# Mutating a nanobody against CutA

The target is the divalent-cation tolerance protein CutA from Verrucomicrobiota.

Target sequence: MIQLVLTTFPSSVQARQTARQLVQARLAACGTVLPGAISIYTWNGNLEENRECLLLLKTTTDCVERLQVEIQRMHPYNVPEILSFKADSCFAAYAVWIRQSCTQSEGG

Starting nanobody, numbered sequentially: EVQLVESGGGLVQAGGSLGLSCSASGLTFSKYAMGWYRQAPGKQREFVARINSFGLIYYADTVKGRFTISRDNAKNTVYLQMNSLKPEDTAVYYCSSADFKGAEYWGQGTLVTVSS

The two are predicted to dock like this:
Amino acid sequence: MIQLVLTTFPSSVQARQTARQLVQARLAACGTVLPGAISIYTWNGNLEENRECLLLLKTTTDCVERLQVEIQRMHPYNVPEILSFKADSCFAAYAVWIRQSCTQSEGG
Amino acid sequence: EVQLVESGGGLVQAGGSLGLSCSASGLTFSKYAMGWYRQAPGKQREFVARINSFGLIYYADTVKGRFTISRDNAKNTVYLQMNSLKPEDTAVYYCSSADFKGAEYWGQGTLVTVSS
Repeated sequence: MIQLVLTTFPSSVQARQTARQLVQARLAACGTVLPGAISIYTWNGNLEENRECLLLLKTTTDCVERLQVEIQRMHPYNVPEILSFKADSCFAAYAVWIRQSCTQSEGG
Repeated sequence: EVQLVESGGGLVQAGGSLGLSCSASGLTFSKYAMGWYRQAPGKQREFVARINSFGLIYYADTVKGRFTISRDNAKNTVYLQMNSLKPEDTAVYYCSSADFKGAEYWGQGTLVTVSS
């Protein structure tokens, strides 16, 4: 029901701008921006180290697919990190707030 | 070595159209995101449009509906069709590319002047 989406950006400015747009579009209730990350990986046979900014988005299962597509569309990377995680549990009042803050699907 | 070369800039009247192209060499073009940025005199460089290697397209709000980005992987070329041009679109337009998430490459720029 409640999902956390993790993505990374080359700068905090881009992460903040993206978070603002996603919250305004009601695709996420909150975007937490965490600067100062260092990502280490191999690409084209080279060991790379890049400074990045994390963006953690709180959303609903109903919104997660649209949220992921919009992140990919806006993202400056060609193959951006976009990972989604289902919450095993969530403080009830916080979960209510997330659901109220996100676009809701049509009722069944 | 990666090289990006823009062409198609020039002088155009307000309300007119202009097509830009950017030829890329020294990279596996189909695996790169391609984009356009612009810089007006005395202003910071700003994002215009992007098309990633999967075909997803994103535009700045200021150009949405007027500009169209496309790519031709067989010709290693990205295009920017600019319609309904305004004097505010006057700028040097830069082609950009990015692989996975690391490298960004830039062209030398092409000047677009929109007269009123």

Every structure and binding outcome here is a computed prediction, and none was measured.

## Design 1: F100Q

Binder Phe100, in CDR3, rests against the target's Tyr41, Trp43 and Val79, while its backbone hydrogen-bonds to those of target Asn78 and Val79. The predicted verdict on F100Q is unfavorable, so the starting nanobody remains the current lead.

The variant has no reliable pose. Glutamine could supply the same backbone bonds, so the likely loss is the ring filling this hydrophobic patch.

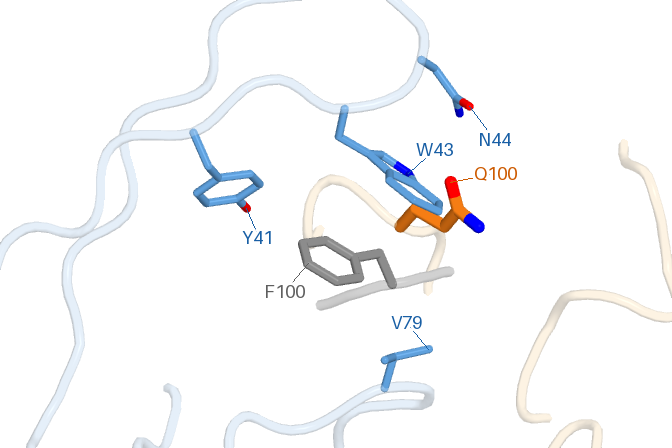
F100Q overlaid on the lead's pose near Tyr41, Trp43 and Val79, with the old side chain gray, the new one orange and target residues blue. Here and below, any dashes link polar atoms that lie close in one sampled model; some don't hold up in repeat predictions, and the text doesn't count them.

## Design 2: R50H

Binder Arg50, in CDR2, hydrogen-bonds to the backbone of target Met74 and His75 and leans on Pro76. Against the current lead, R50H loses on predicted affinity and is dropped.

Its placement is uncertain, but histidine is probably too short to reach those backbone carbonyls.

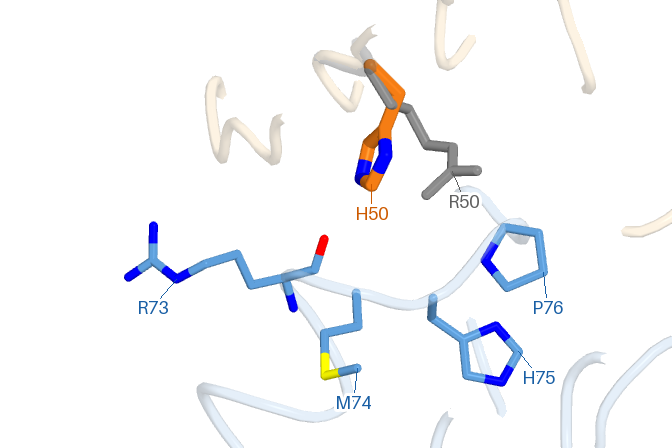
R50H overlaid on the lead's pose near target Met74, His75 and Pro76.

## Design 3: Y58L

Binder Tyr58, also in CDR2, hydrogen-bonds to target Gln21 and lies against Arg73 and Met74, all helix residues. The Y58L variant is predicted to perform worse than the current lead, which stays.

No dependable pose emerges. Leucine is hydrophobic but lacks the flat ring and the hydroxyl, and either could matter.

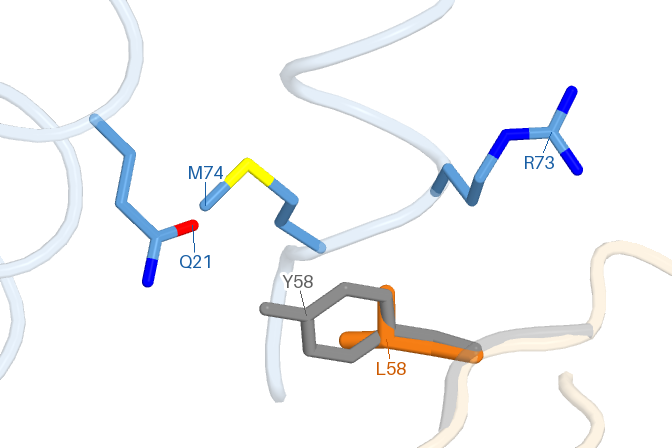
Y58L overlaid on the lead's pose near target Gln21, Arg73 and Met74.

## Design 4: R50K

Lysine replaces the arginine that bonds to the target's Met74 and His75 backbone. In this binder, R50K reduces predicted binding and is not kept.

The pose is unresolved. Since lysine preserves the charge, the site seems to need arginine's broad guanidinium group, which can donate hydrogen bonds in several directions.

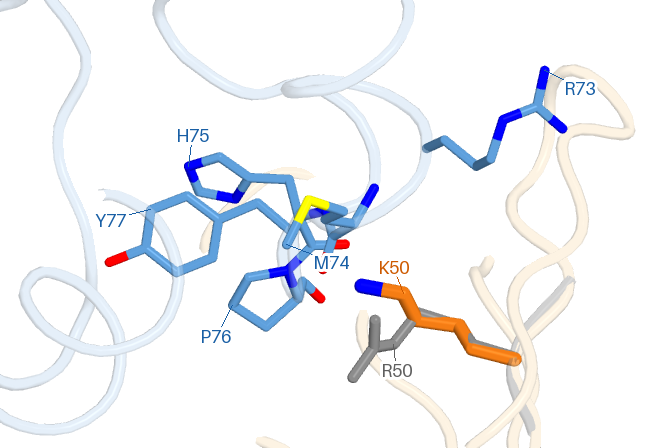
R50K overlaid on the lead's pose near target Met74, His75 and Pro76.

## Design 5: Y58W and K101G

Binder Tyr58 touches target Gln21, Arg73 and Met74. Binder Lys101, in CDR3, lies along target Tyr41 and Tyr77 and forms a salt bridge with Glu52. Together the mutations lower modelled binding, and both are discarded.

The model cannot place this variant with confidence. Tryptophan may crowd the helices, and glycine gives up the salt bridge, but their effects cannot be separated.

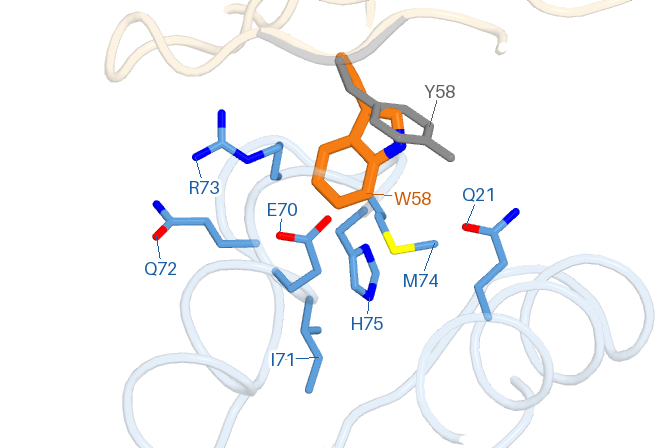
Y58W overlaid on the lead's pose near target Gln21, Arg73 and Met74.

## Design 6: F54W and Y58R

Binder Phe54, in CDR2, contacts target Val79, while binder Tyr58 bridges target Gln21, Arg73 and Met74. Predicted affinity after these mutations stands below that of the current lead, and neither is retained.

There is no trustworthy pose. The new arginine might be repelled by target Arg73, though the bulkier tryptophan could also be responsible.

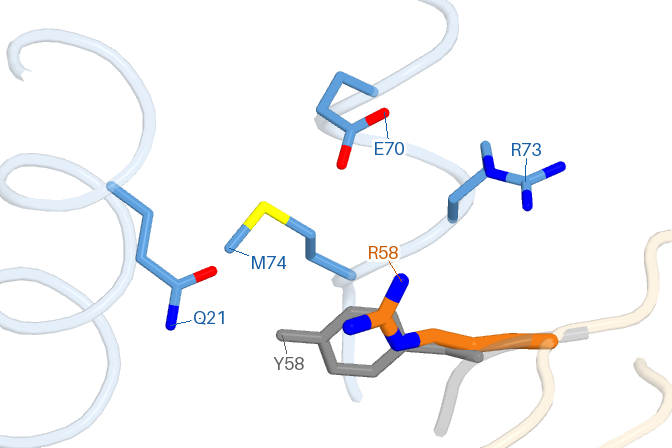
Y58R with target Gln21, Glu70, Arg73 and Met74.

## Design 7: A33L

Binder Ala33, in CDR1, sits against target Asn78. For A33L the computed verdict is strongly favorable, and this becomes the current lead.

Leu33 still touches target Asn78, and binder Arg50 gains contact with target His75. The contacts change little for such a large gain. Leucine plausibly fills space that alanine left beside the target's loop and steadies its neighbors.

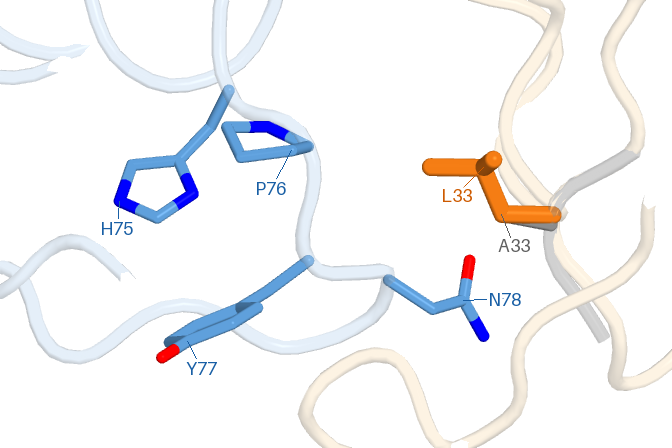
A33L with target His75, Pro76, Tyr77 and Asn78.

## Design 8: S53R and A98L

Binder Ser53, in CDR2, hydrogen-bonds to target Asn78 through both backbone and side chain. Binder Ala98, in CDR3, only grazes that residue. The pair loses heavily to the current lead on predicted affinity and is set aside.

The binding mode is uncertain. Both mutations add bulk near target Asn78, so crowding is plausible, but neither can be blamed individually.

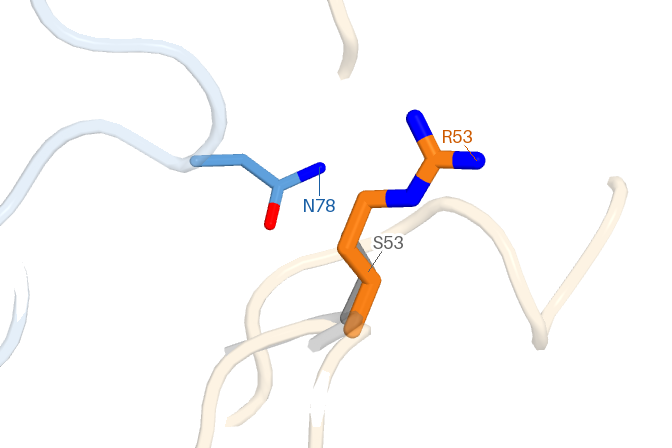
S53R overlaid on the lead's pose near target Asn78.

## Design 9: A98N

Asparagine replaces binder Ala98, which has only marginal contact with target Asn78. The variant is expected to perform on par with the current lead, so alanine stays.

Asn98 hydrogen-bonds to the backbone of target Pro76 and Asn78, but binder Phe100 loses its backbone bond to target Asn78. The gain and loss may cancel.

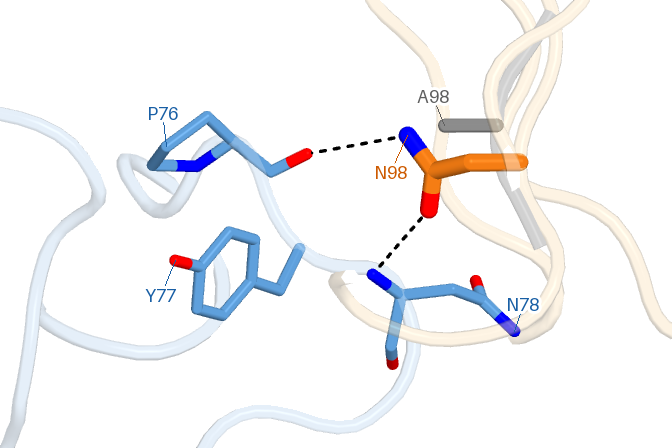
A98N with target Pro76, Tyr77 and Asn78.

## Design 10: K31N

Binder Lys31, in CDR1, hydrogen-bonds to target Asn78 through its backbone. K31N leaves predicted binding about the same and is not carried forward.

Asn31 makes the same bond, which suggests that the side chain contributes little here.

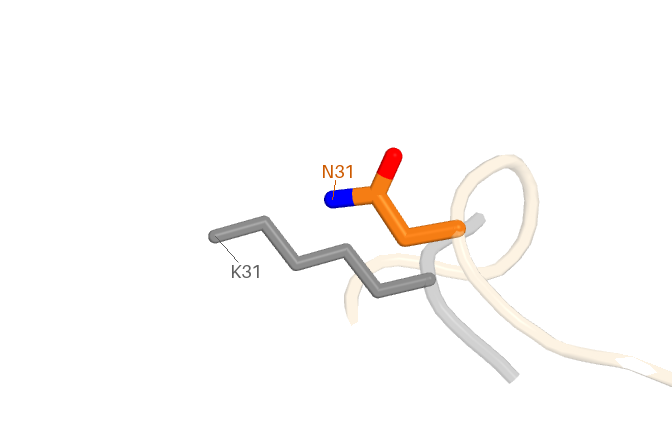
K31N, with no target residue close enough to be drawn.

## Design 11: D99L

Binder Asp99, in CDR3, touches and hydrogen-bonds to target Trp43. D99L improves modelled binding and joins A33L in the current lead.

Leu99 gives up that hydrogen bond, stays against the ring and gains a backbone bond to target Asn78. A hydrophobic side chain probably suits the tryptophan better than a carboxylate, which is costly to strip of water.

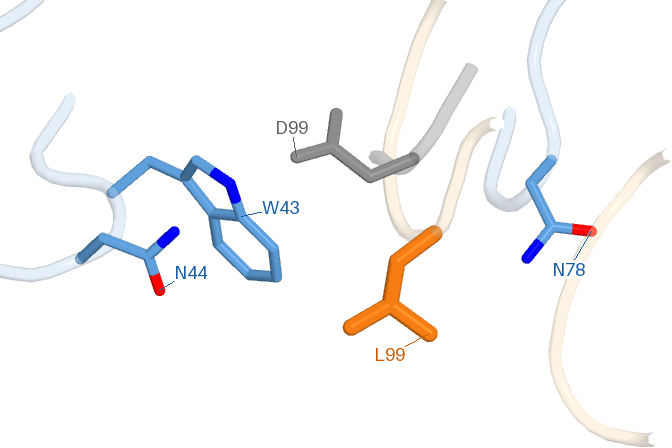
D99L with target Trp43, Asn44 and Asn78.

## Design 12: A98S

In the current lead, binder Ala98 makes a backbone hydrogen bond to target Asn78. Predicted affinity after A98S stands about level with the lead's, and alanine is kept.

Ser98 only brushes target Asn78. Losing the bond has no clear cost, which the contacts alone don't explain.

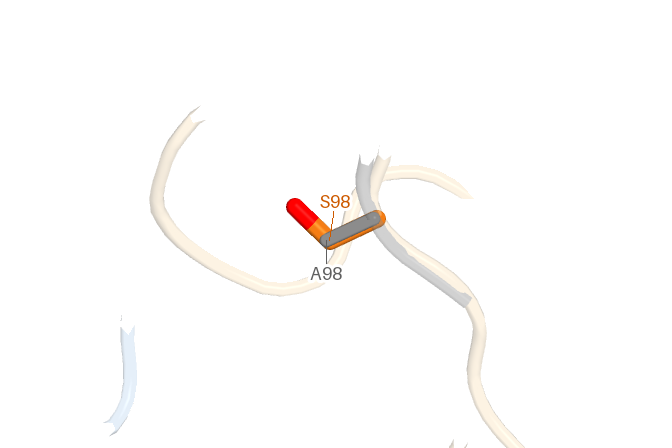
A98S, with no target residue close enough to be drawn.

## Design 13: R50L and G102S

Binder Arg50 now bonds to the backbone of target Met74 and touches Pro76. Binder Gly102, in CDR3, makes glancing contact with target Pro76 and Tyr77. The predicted verdict on this pair is strongly unfavorable, and the lead is unchanged.

No convincing pose is found. Leucine's side chain cannot hydrogen-bond, and the earlier replacements make Arg50 the likelier cause, although G102S is never tested alone.

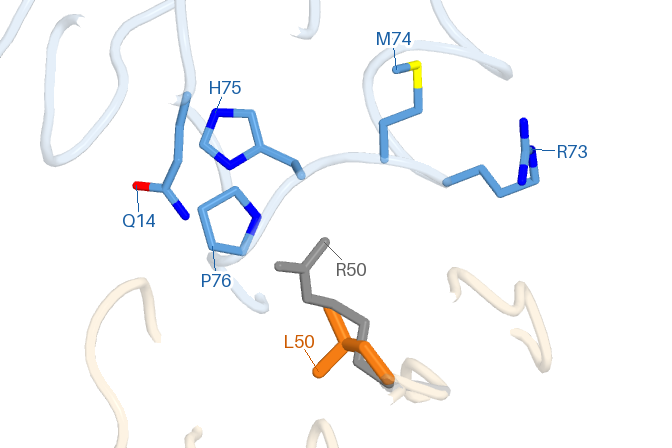
R50L overlaid on the lead's pose near target Met74, His75 and Pro76.

## Design 14: L33I and Y58Q

Binder Leu33 contacts target Asn78 and bonds to it through its backbone, while binder Tyr58 still meets target Gln21, Arg73 and Met74. This variant falls far behind the current lead on predicted affinity and is dropped.

Its pose is unreliable. Isoleucine branches closer to the backbone and may fit poorly, while glutamine lacks tyrosine's ring. Either or both could account for the loss.

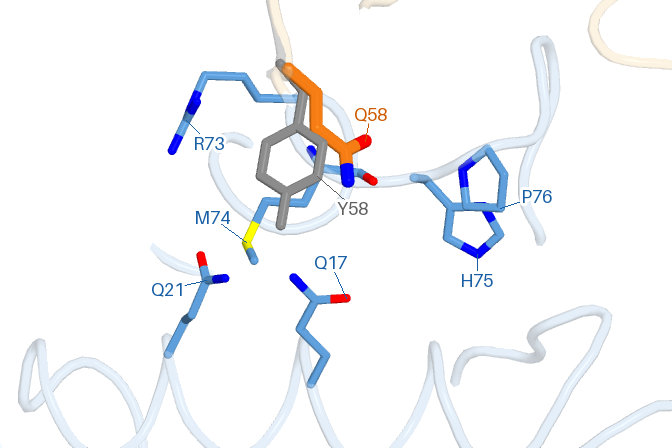
Y58Q overlaid on the lead's pose near target Gln21, Arg73 and Met74.

## Design 15: A98N and G102R

Binder Ala98 has its backbone bond to target Asn78, and binder Gly102 scarcely reaches target Pro76 and Tyr77. The double variant is predicted to perform better than the current lead and takes its place.

Asn98 bonds to the backbone of target Pro76. Arg102 extends to target Pro10 and Asn50 and hydrogen-bonds to the backbone of Arg51. That wider footprint may explain the gain. However, A98N was neutral only in a design without D99L, and G102R is never tried alone, so the credit belongs to the pair.

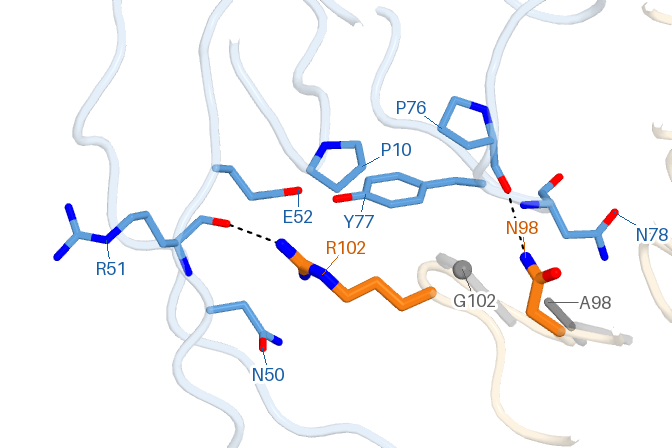
G102R and A98N with target Pro10, Asn50, Arg51, Pro76 and Asn78.

## Design 16: K101R

Binder Lys101 lies against target Tyr41 and Tyr77 and pairs with Glu52. K101R reduces predicted binding, so lysine stays.

Arg101 keeps the same partners, including the salt bridge, so the contacts don't explain the loss.

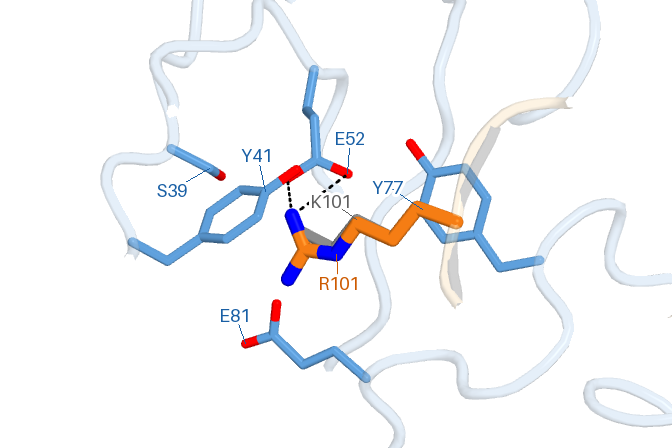
K101R with target Tyr41, Glu52 and Tyr77.

## What this target wants from a binder

The best design carries A33L, A98N, D99L and G102R. It has a confidently modelled interface and is predicted to bind far better than the start.

Final sequence: EVQLVESGGGLVQAGGSLGLSCSASGLTFSKYLMGWYRQAPGKQREFVARINSFGLIYYADTVKGRFTISRDNAKNTVYLQMNSLKPEDTAVYYCSSNLFKRAEYWGQGTLVTVSS

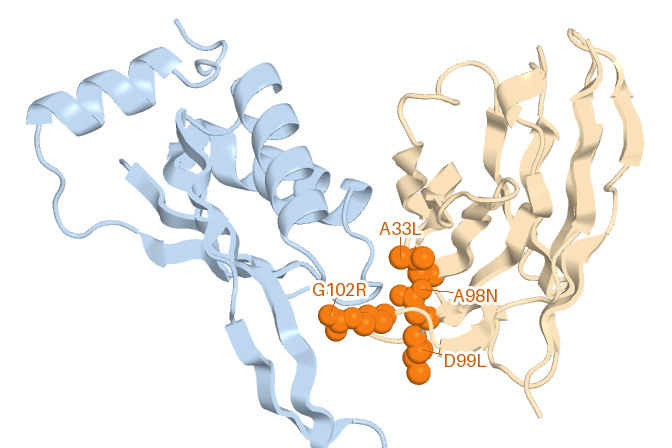
The final complex, with the target pale blue, the binder pale orange and side chains that differ from the start as orange spheres.

The predictions favor a close fit around the target's loop from His75 to Val79. Target Asn78 is the hub, hydrogen-bonding to binder Ser53 and to the backbone at binder positions 31, 99 and 100. Leucine at binder position 33, beside that residue, gives the largest predicted gain.

On the target's aromatic patch of Tyr41 and Trp43, the models favor hydrophobic partners, with leucine at binder position 99 and phenylalanine at 100. Lysine at 101 supplies the charge for target Glu52, while asparagine at 98 and arginine at 102 together add bonds to the target's backbone. Along the helices, the preferred binder residues are Arg50, for the backbone of target Met74, and Tyr58, for target Gln21, Arg73 and Met74.

The predictions argue against replacing binder Arg50 or Tyr58, putting polar glutamine at 100, or enlarging positions 53 and 98 together. Even swapping lysine and arginine at 50 or 101 is unfavorable. Positions 31 and 98 look more forgiving, tolerating asparagine at either and serine at 98.